A nanobody against a bacterial nucleotidyltransferase

The binder, a nanobody, covered a mostly helical surface of a bacterial nucleotidyltransferase, where a hydrophobic patch lay beside a cluster of charged side chains.

Target sequence: MIPEELSLVSDDLTRITARLAEVLVMEKSDVIRDSAVKRFELCFESAWKAIKVFARLQGKECYSPRECFRTAYQLGLVHYETDWLDMVKDRNEVTHLYKEDFANEVYGRLPRYLAHFQTLIEALKIRSKDFASPST

Starting nanobody: QVQLVESGGGLVQAGGTLKLSCAASGSISSNYRMAWYRQAPGKQRELVASIVNGGYTGYADSVKGRFTISKDNAENTLYLRMNSLKPEDTAVYYCKADVEIGRRYYEYWGQGTQVTVSS

Predicted complex (target, then binder):
């Protein structure tokens, strides 16, 4: 069985990632753009929390998004570390100050970020089998 | 630069089928969003169907169940299969690609292909 905590955070990330994809297939408007950016923020939070749980099962701790993404890279859970660090920068800027031009730029990067969240979900699914047992 | 070229339009009787293609050229990633739009005479351009990574698709209510969007990443080509065509589907159909180049967001449009559905 997959550890319950890892399963729960992986399911949460999966649901939130689907919500981001849903809005990205809609016609762009100020409302849709702002919804997509907010859903990216939720995906971002869910992703590093899922990584934190995974890292703990590997005997490692991480306490921030940047640290957790680096730890995930070191553990071979994710690739393209610079793209994940780009997400940290975008996430911090959308949180601190609303700027329509910046929101539009982040919106344009969301298809690439969506792909990274989808890849992380698959990696967690594959790697969670390392902790599974026939019975506990 | 990205270039988009639509094909497959034409005249068809109501109830008929067409398959539109949009060939993309230039430097593009498989991680972008693509869509079909249409514009009938005297009307505003409207979204018909869209696709993003992971096989997620969206459709206008007027075409749900009749139209299917798909993408062939190996051929870098977007498709729109249109079944059960109606006279109100008559429009110029445009391919659109939302592309990230150098962390900048760009919108590219094709020149359009005419679809005419006769009653």

Every structure and outcome here came from computation, and none from an assay. Numbering runs sequentially along each chain rather than by an antibody scheme. Swapped residues are always the binder's.

1. The first mutant combined Tyr32 to Pro, Ser50 to Phe and Gly54 to Tyr. Ser50 had hydrogen-bonded to the backbone of target Val25, while Tyr32 and Gly54 grazed target Pro111 and Gln118. The target was predicted to find this a far looser partner than the starting design. No reliable complex emerged, perhaps because phenylalanine could not replace the serine's bond.

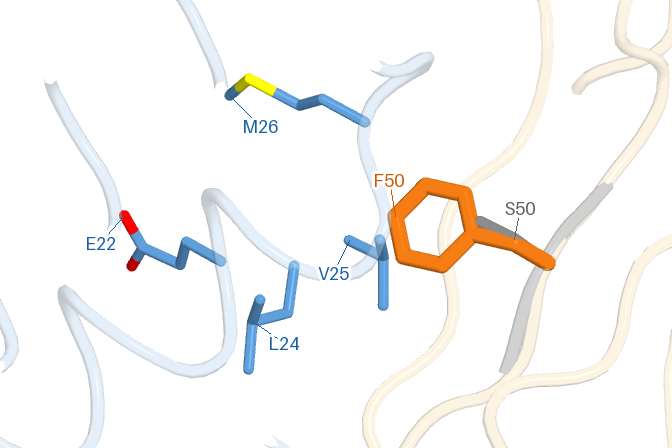
Ser50 to Phe, overlaid on the earlier pose near target Leu24 and Val25, with the old side chain gray, the new orange and target residues blue. Here and below, any dashes link polar atoms that lie close in one sampled model; the text follows the consensus of the predictions, so the two can differ.

2. Next came Arg33 to Gly, Gly54 to Leu and Tyr105 to Phe. Arg33 had rested against target Tyr107, Tyr105 against target Gly108, and Gly54 near target Gln118. The binder was now expected to bind far less readily. Its placement was uncertain, and removing the long CDR1 side chain was one possible cause.

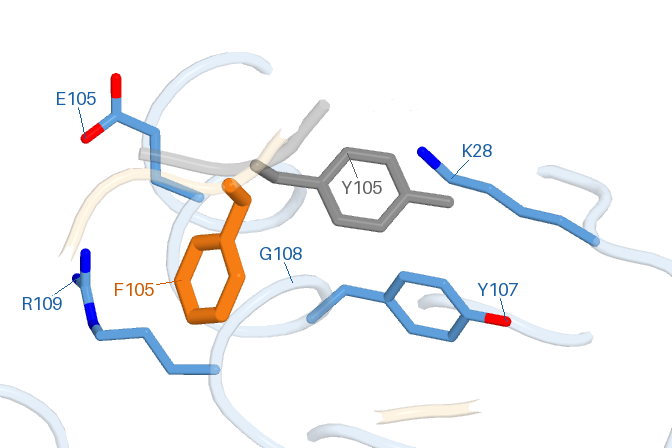
Tyr105 to Phe, overlaid on the earlier pose near target Tyr107 and Gly108.

3. This mutant took Asn31 to Met, Arg33 to Met and Glu100 to Trp. The old residues had met target Ala115, Tyr107 and the Arg109/Arg112 pair, respectively, with Glu100 salt-bridged to Arg112. Carrying these swaps, the binder was modelled to bind far worse. It had no dependable pose, possibly because the target's arginines had lost an acidic partner.

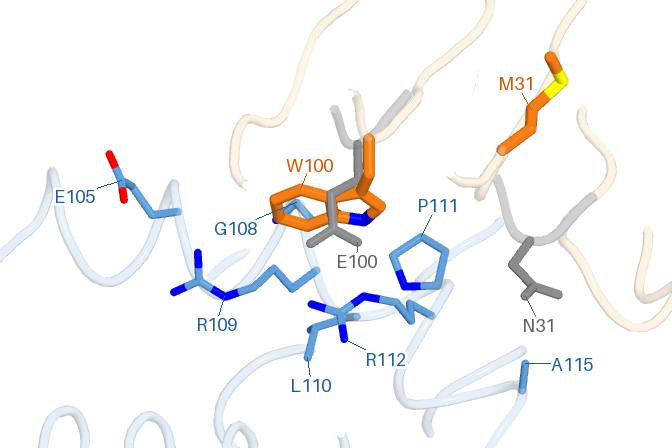
Glu100 to Trp and Asn31 to Met, overlaid on the earlier pose near target Arg109, Arg112 and Ala115.

4. In CDR2 the swaps were Ile51 to Phe, Gly54 to Thr and Tyr56 to Val. Ile51 and Gly54 had brushed target Val25 and Gln118, and Tyr56 had covered target Ala18 and Ala21. The mutant was predicted to bind about as well as the starting design, which stayed in place. Thr54 lay against target Leu114 and Ala115 and hydrogen-bonded to Gln118, while Val56 met target Ala21 and Val25. Losses, including binder Asn53's bond to Gln118, may have offset these gains.

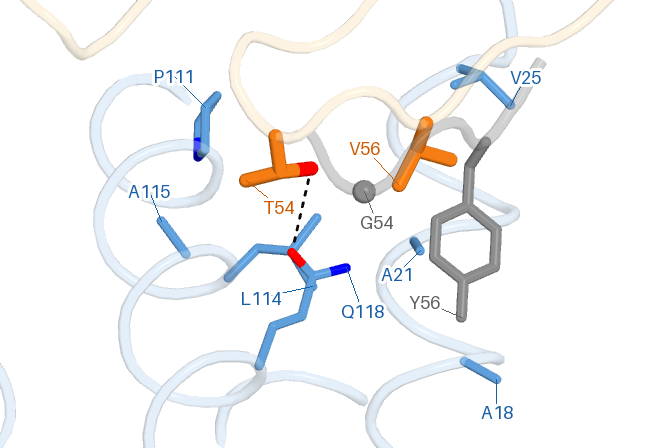
Tyr56 to Val and Gly54 to Thr, with target Ala21, Val25, Leu114 and Gln118.

5. Tyr32 to Asn was paired with Tyr105 to Glu. The tyrosines had skimmed target Pro111 and leaned on target Gly108, respectively. The target was expected to find this a tighter partner, and it became the best design so far. Asn32 made no lasting contact, and binder Glu105 still met Gly108. Binder Arg33 gained target Leu24 and Pro111, and binder Arg104 formed a salt bridge with the target's own Glu105, so the benefit may have been indirect.

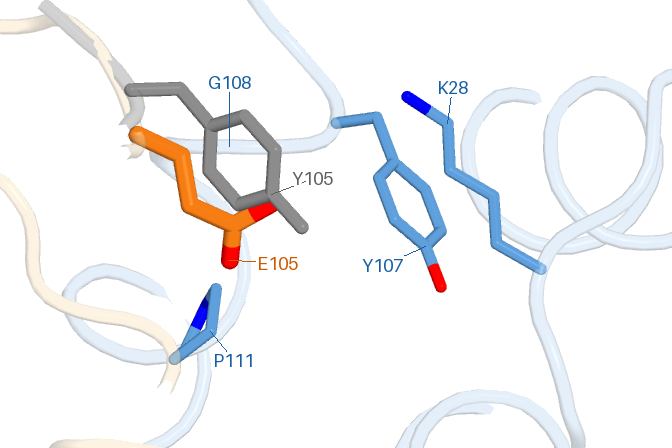
Tyr105 to Glu, with target Lys28, Tyr107 and Gly108.

6. The swaps were Arg33 to Lys, Gly102 to Asn and Glu107 to Leu. Only Arg33 had engaged the target, touching Leu24 and Pro111 and hydrogen-bonding to Tyr107. The binder was now predicted to bind more readily, and all three were kept. Lys33 hydrogen-bonded to the backbone of target Leu24 and Met26, and binder Asn53 to that of target Pro111, although Arg104's salt bridge disappeared. Lysine's compact amine plausibly suited the carbonyls where the helix ended, but its contribution was not isolated.

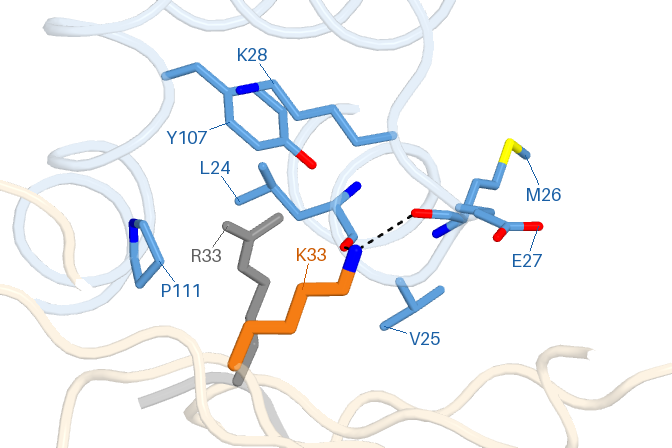
Arg33 to Lys, with target Leu24, Met26 and Tyr107.

7. This mutant carried Asn53 to Met, Gly58 to Val and Glu100 to Gln. Asn53 had bonded to target Pro111 and Gln118, Gly58 had grazed target Val25, and Glu100 had paired with target Arg112. It was computed to bind far worse than the best design so far. No trustworthy arrangement was found; losing both a side-chain hydrogen bond and a charge could explain that.

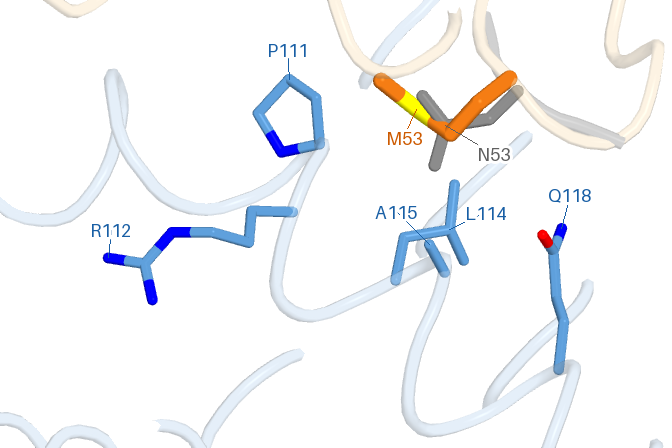
Asn53 to Met, overlaid on the earlier pose near target Pro111 and Gln118.

8. Gly58 to His, beside target Val25, accompanied Glu100 to Tyr and Arg103 to Gln. These CDR3 residues had formed salt bridges with target Arg112 and Asp86, respectively. Binding was predicted to be far less avid. The pose was unresolved, and neither replacement had the charge to sustain its bridge.

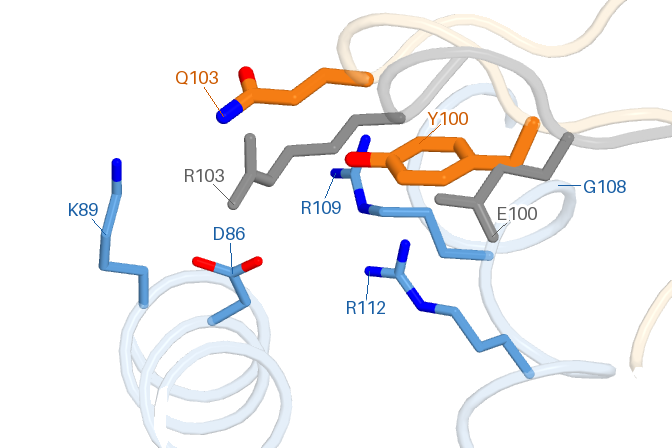
Arg103 to Gln and Glu100 to Tyr, with target Asp86, Arg109 and Arg112.

9. The swaps were Gly55 to Val, Thr57 to Ile and Val99 to Ala. Only Thr57 had reached the target, lightly, at Val25. The target was predicted to find this a tighter partner, making it the best design so far. The new side chains added no contacts, but binder Tyr56 gained target Leu114 and a hydrogen bond to Gln118, which binder Asn53 released. A shift in CDR2 may have seated the ring better.

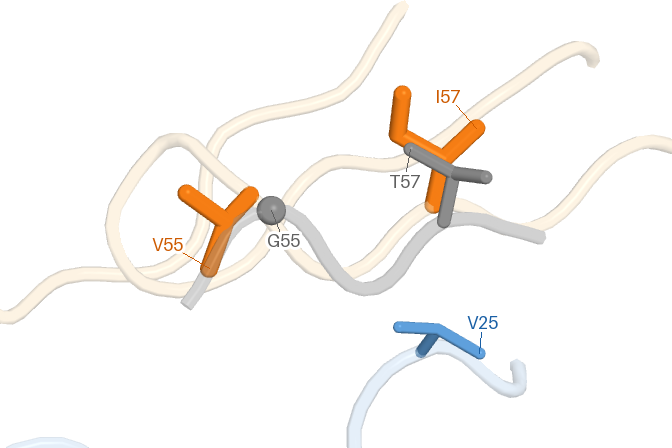
Thr57 to Ile and Gly55 to Val, with target Val25.

10. Asn31 to Ala came with Glu100 to Phe. Both old residues had touched target Arg112, Glu100 through its salt bridge. The binder was now expected to bind far less readily. Ala31 lost contact, while Phe100 still lay against target Arg109 and Arg112, suggesting that covering these arginines was no substitute for pairing with them.

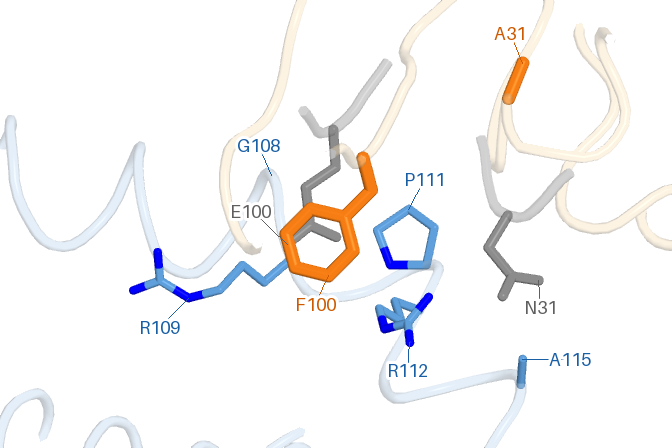
Glu100 to Phe and Asn31 to Ala, with target Arg109 and Arg112.

11. Asn53 to Lys and Glu100 to Asp altered the partners of target Pro111 and Arg112. Carrying them, the binder was modelled to bind far worse. It could not be placed reliably. Aspartate kept the charge but may have been too short, or Lys53 may have fitted poorly on this already basic helix.

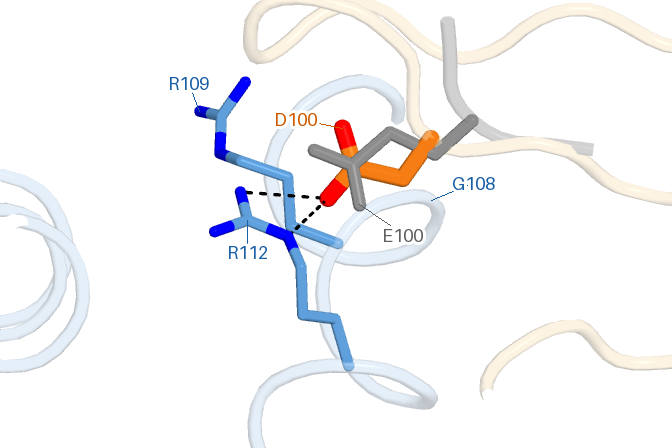
Glu100 to Asp, with target Arg109 and Arg112.

12. The mutant combined Lys33 to Arg, Asn53 to Gln and Arg103 to Ser. The old residues had bonded to the target's Leu24/Met26 backbone, Pro111 backbone and Asp86, respectively. It was predicted to bind far less avidly. Gln53 kept its bond, but Arg33 missed Met26. Ser103 preserved a backbone bond to target Arg109 while losing the Asp86 salt bridge, a plausible part of the cost.

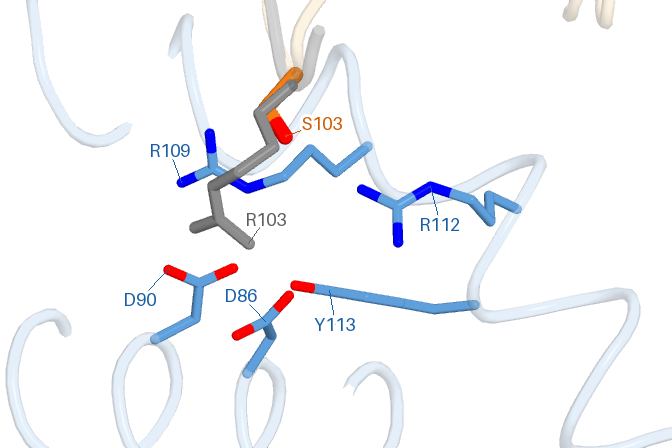
Arg103 to Ser, with target Asp86, Asp90 and Arg109.

13. Tyr56 to Asp was joined by Glu105 to Lys. Tyr56 had spanned target Ala21, Leu114 and Gln118, and binder Glu105 had touched target Gly108. The target was expected to find this a far looser partner. No credible complex resulted. Aspartate probably suited the hydrophobic patch poorly, and lysine may have been repelled by nearby target Lys28 and Arg109.

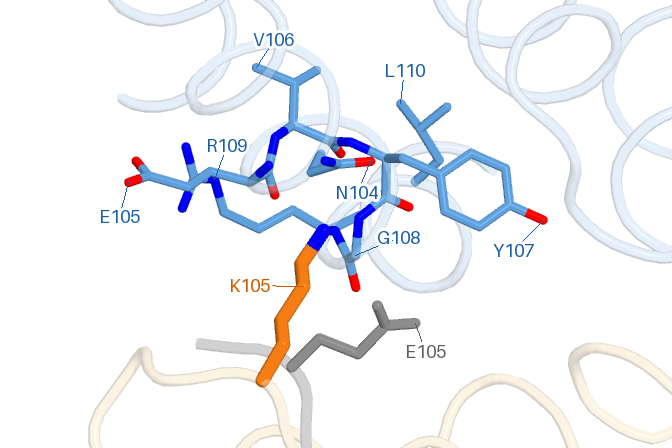
Glu105 to Lys, overlaid on the earlier pose near target Gly108 and Arg109.

14. Gly58 to Ile, Glu100 to Asp and Arg103 to His changed the residues facing target Val25, Arg112 and Asp86. The binder was now predicted to bind far less readily. Its position was indeterminate. Shorter side chains may have broken both salt bridges, and isoleucine may have crowded Val25.

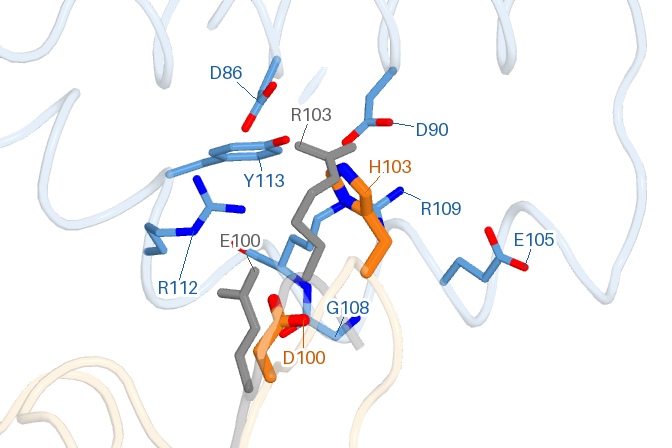
Arg103 to His and Glu100 to Asp, overlaid on the earlier pose near target Asp86 and Arg112.

15. Here the swaps were Ser50 to Ala, Tyr56 to Lys and Glu100 to Asn. The old residues had held the target's Val25 backbone, Ala21/Leu114 patch and Arg112, respectively. With these, the binder was computed to bind far worse. No pose was convincing, and since each swap removed useful chemistry, none could be singled out.

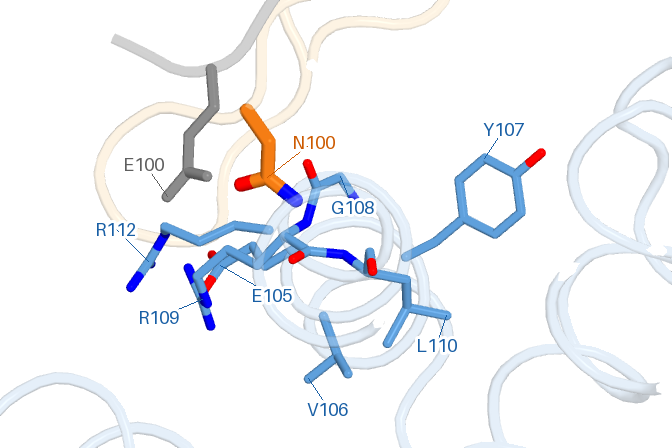
Glu100 to Asn, overlaid on the earlier pose near target Arg109 and Arg112.

16. Lys33 to Trp and Arg103 to Tyr replaced the partners of the target's Leu24/Met26 backbone and Asp86. The mutant was predicted to bind far less avidly. Trp33 bonded to Leu24 and spread over target Tyr107, Gly108 and Pro111, and binder Glu105 paired with target Lys28. Tyr103, however, only skimmed target Arg109. The additions apparently could not repay the lost Met26 and Asp86 bonds.

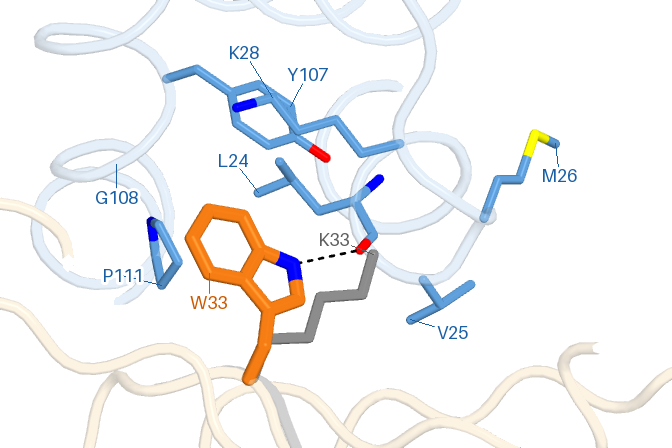
Lys33 to Trp, with target Leu24, Met26, Tyr107 and Pro111.

17. Ile28 to Thr, Asp98 to Asn and Arg104 to Leu changed residues with no persistent hold on the target. The target was expected to find this an essentially unchanged partner, and the swaps were not kept. The replacements also stayed clear of the interface, which probably explained the tolerance.

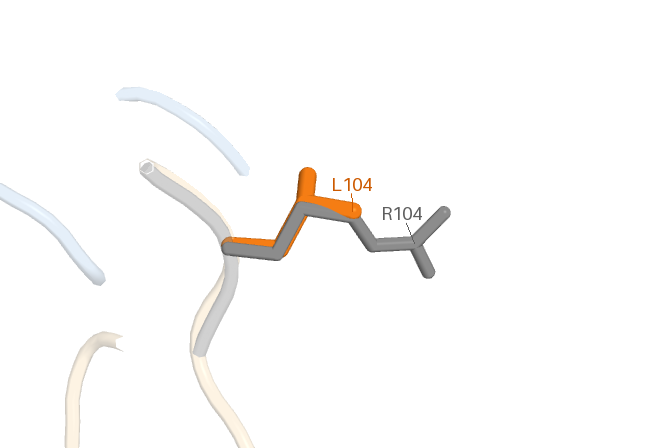
Arg104 to Leu, with no target residue near enough to draw.

18. This mutant carried Lys33 to Thr, Tyr56 to Lys and Gly58 to Asn. The old residues had met the target's Leu24/Met26 backbone, Ala21/Leu114 patch and, faintly, Val25. The binder was now predicted to bind far less readily. It lacked a dependable pose. Threonine was probably too short to reach the carbonyls, and Lys56 brought charge to a nonpolar patch.

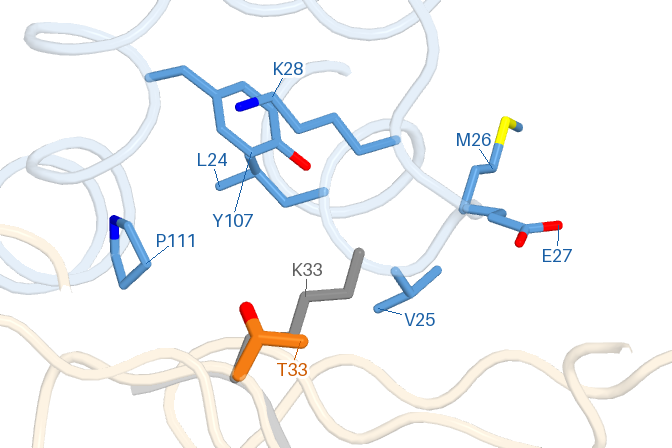
Lys33 to Thr, overlaid on the earlier pose near target Leu24 and Met26.

The overall best was mutant 9, which accumulated the swaps of mutants 5, 6 and 9. It had a confidently modelled interface and was predicted to bind far better than the start.

Final nanobody: QVQLVESGGGLVQAGGTLKLSCAASGSISSNNKMAWYRQAPGKQRELVASIVNGVYIGYADSVKGRFTISKDNAENTLYLRMNSLKPEDTAVYYCKADAEINRREYLYWGQGTQVTVSS

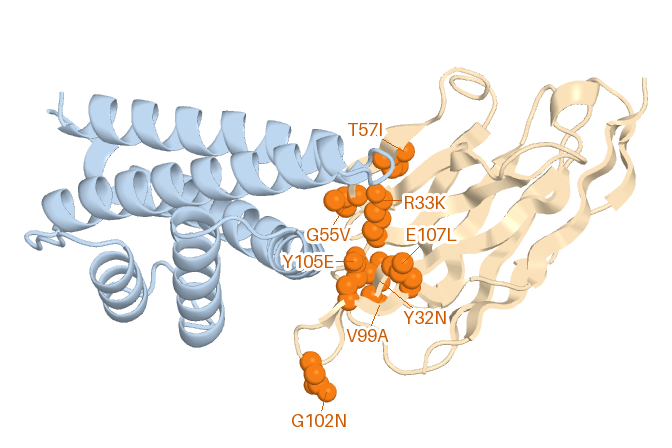
The final complex, with the target pale blue, the binder pale orange and side chains differing from the start as orange spheres.

Because swaps always came in groups, preferences at single positions remained inferences. The predictions favored long, complementary charges in CDR3: binder Glu100 against target Arg109 and Arg112, and binder Arg103 reaching target Asp86. Every mutant that replaced either fared far worse, even with aspartate at 100.

They also favored hydrogen-bond donors facing the target's backbone: Lys33 for Leu24 and Met26, Ser50 for Val25, and Asn53 for Pro111. The target's hydrophobic patch suited binder Val52 on Leu24 and Val25, and an uncharged residue at 56, where tyrosine covered Ala21 and Leu114 and bonded to Gln118. At the edges, binder Asn31, Leu47 and Glu105 met target Arg112, Glu27 and Gly108.

On these predictions, a binder should avoid charge at 56, any side chain at Gly58, possibly lysine at 105, and trading salt bridges or backbone bonds for aromatic bulk.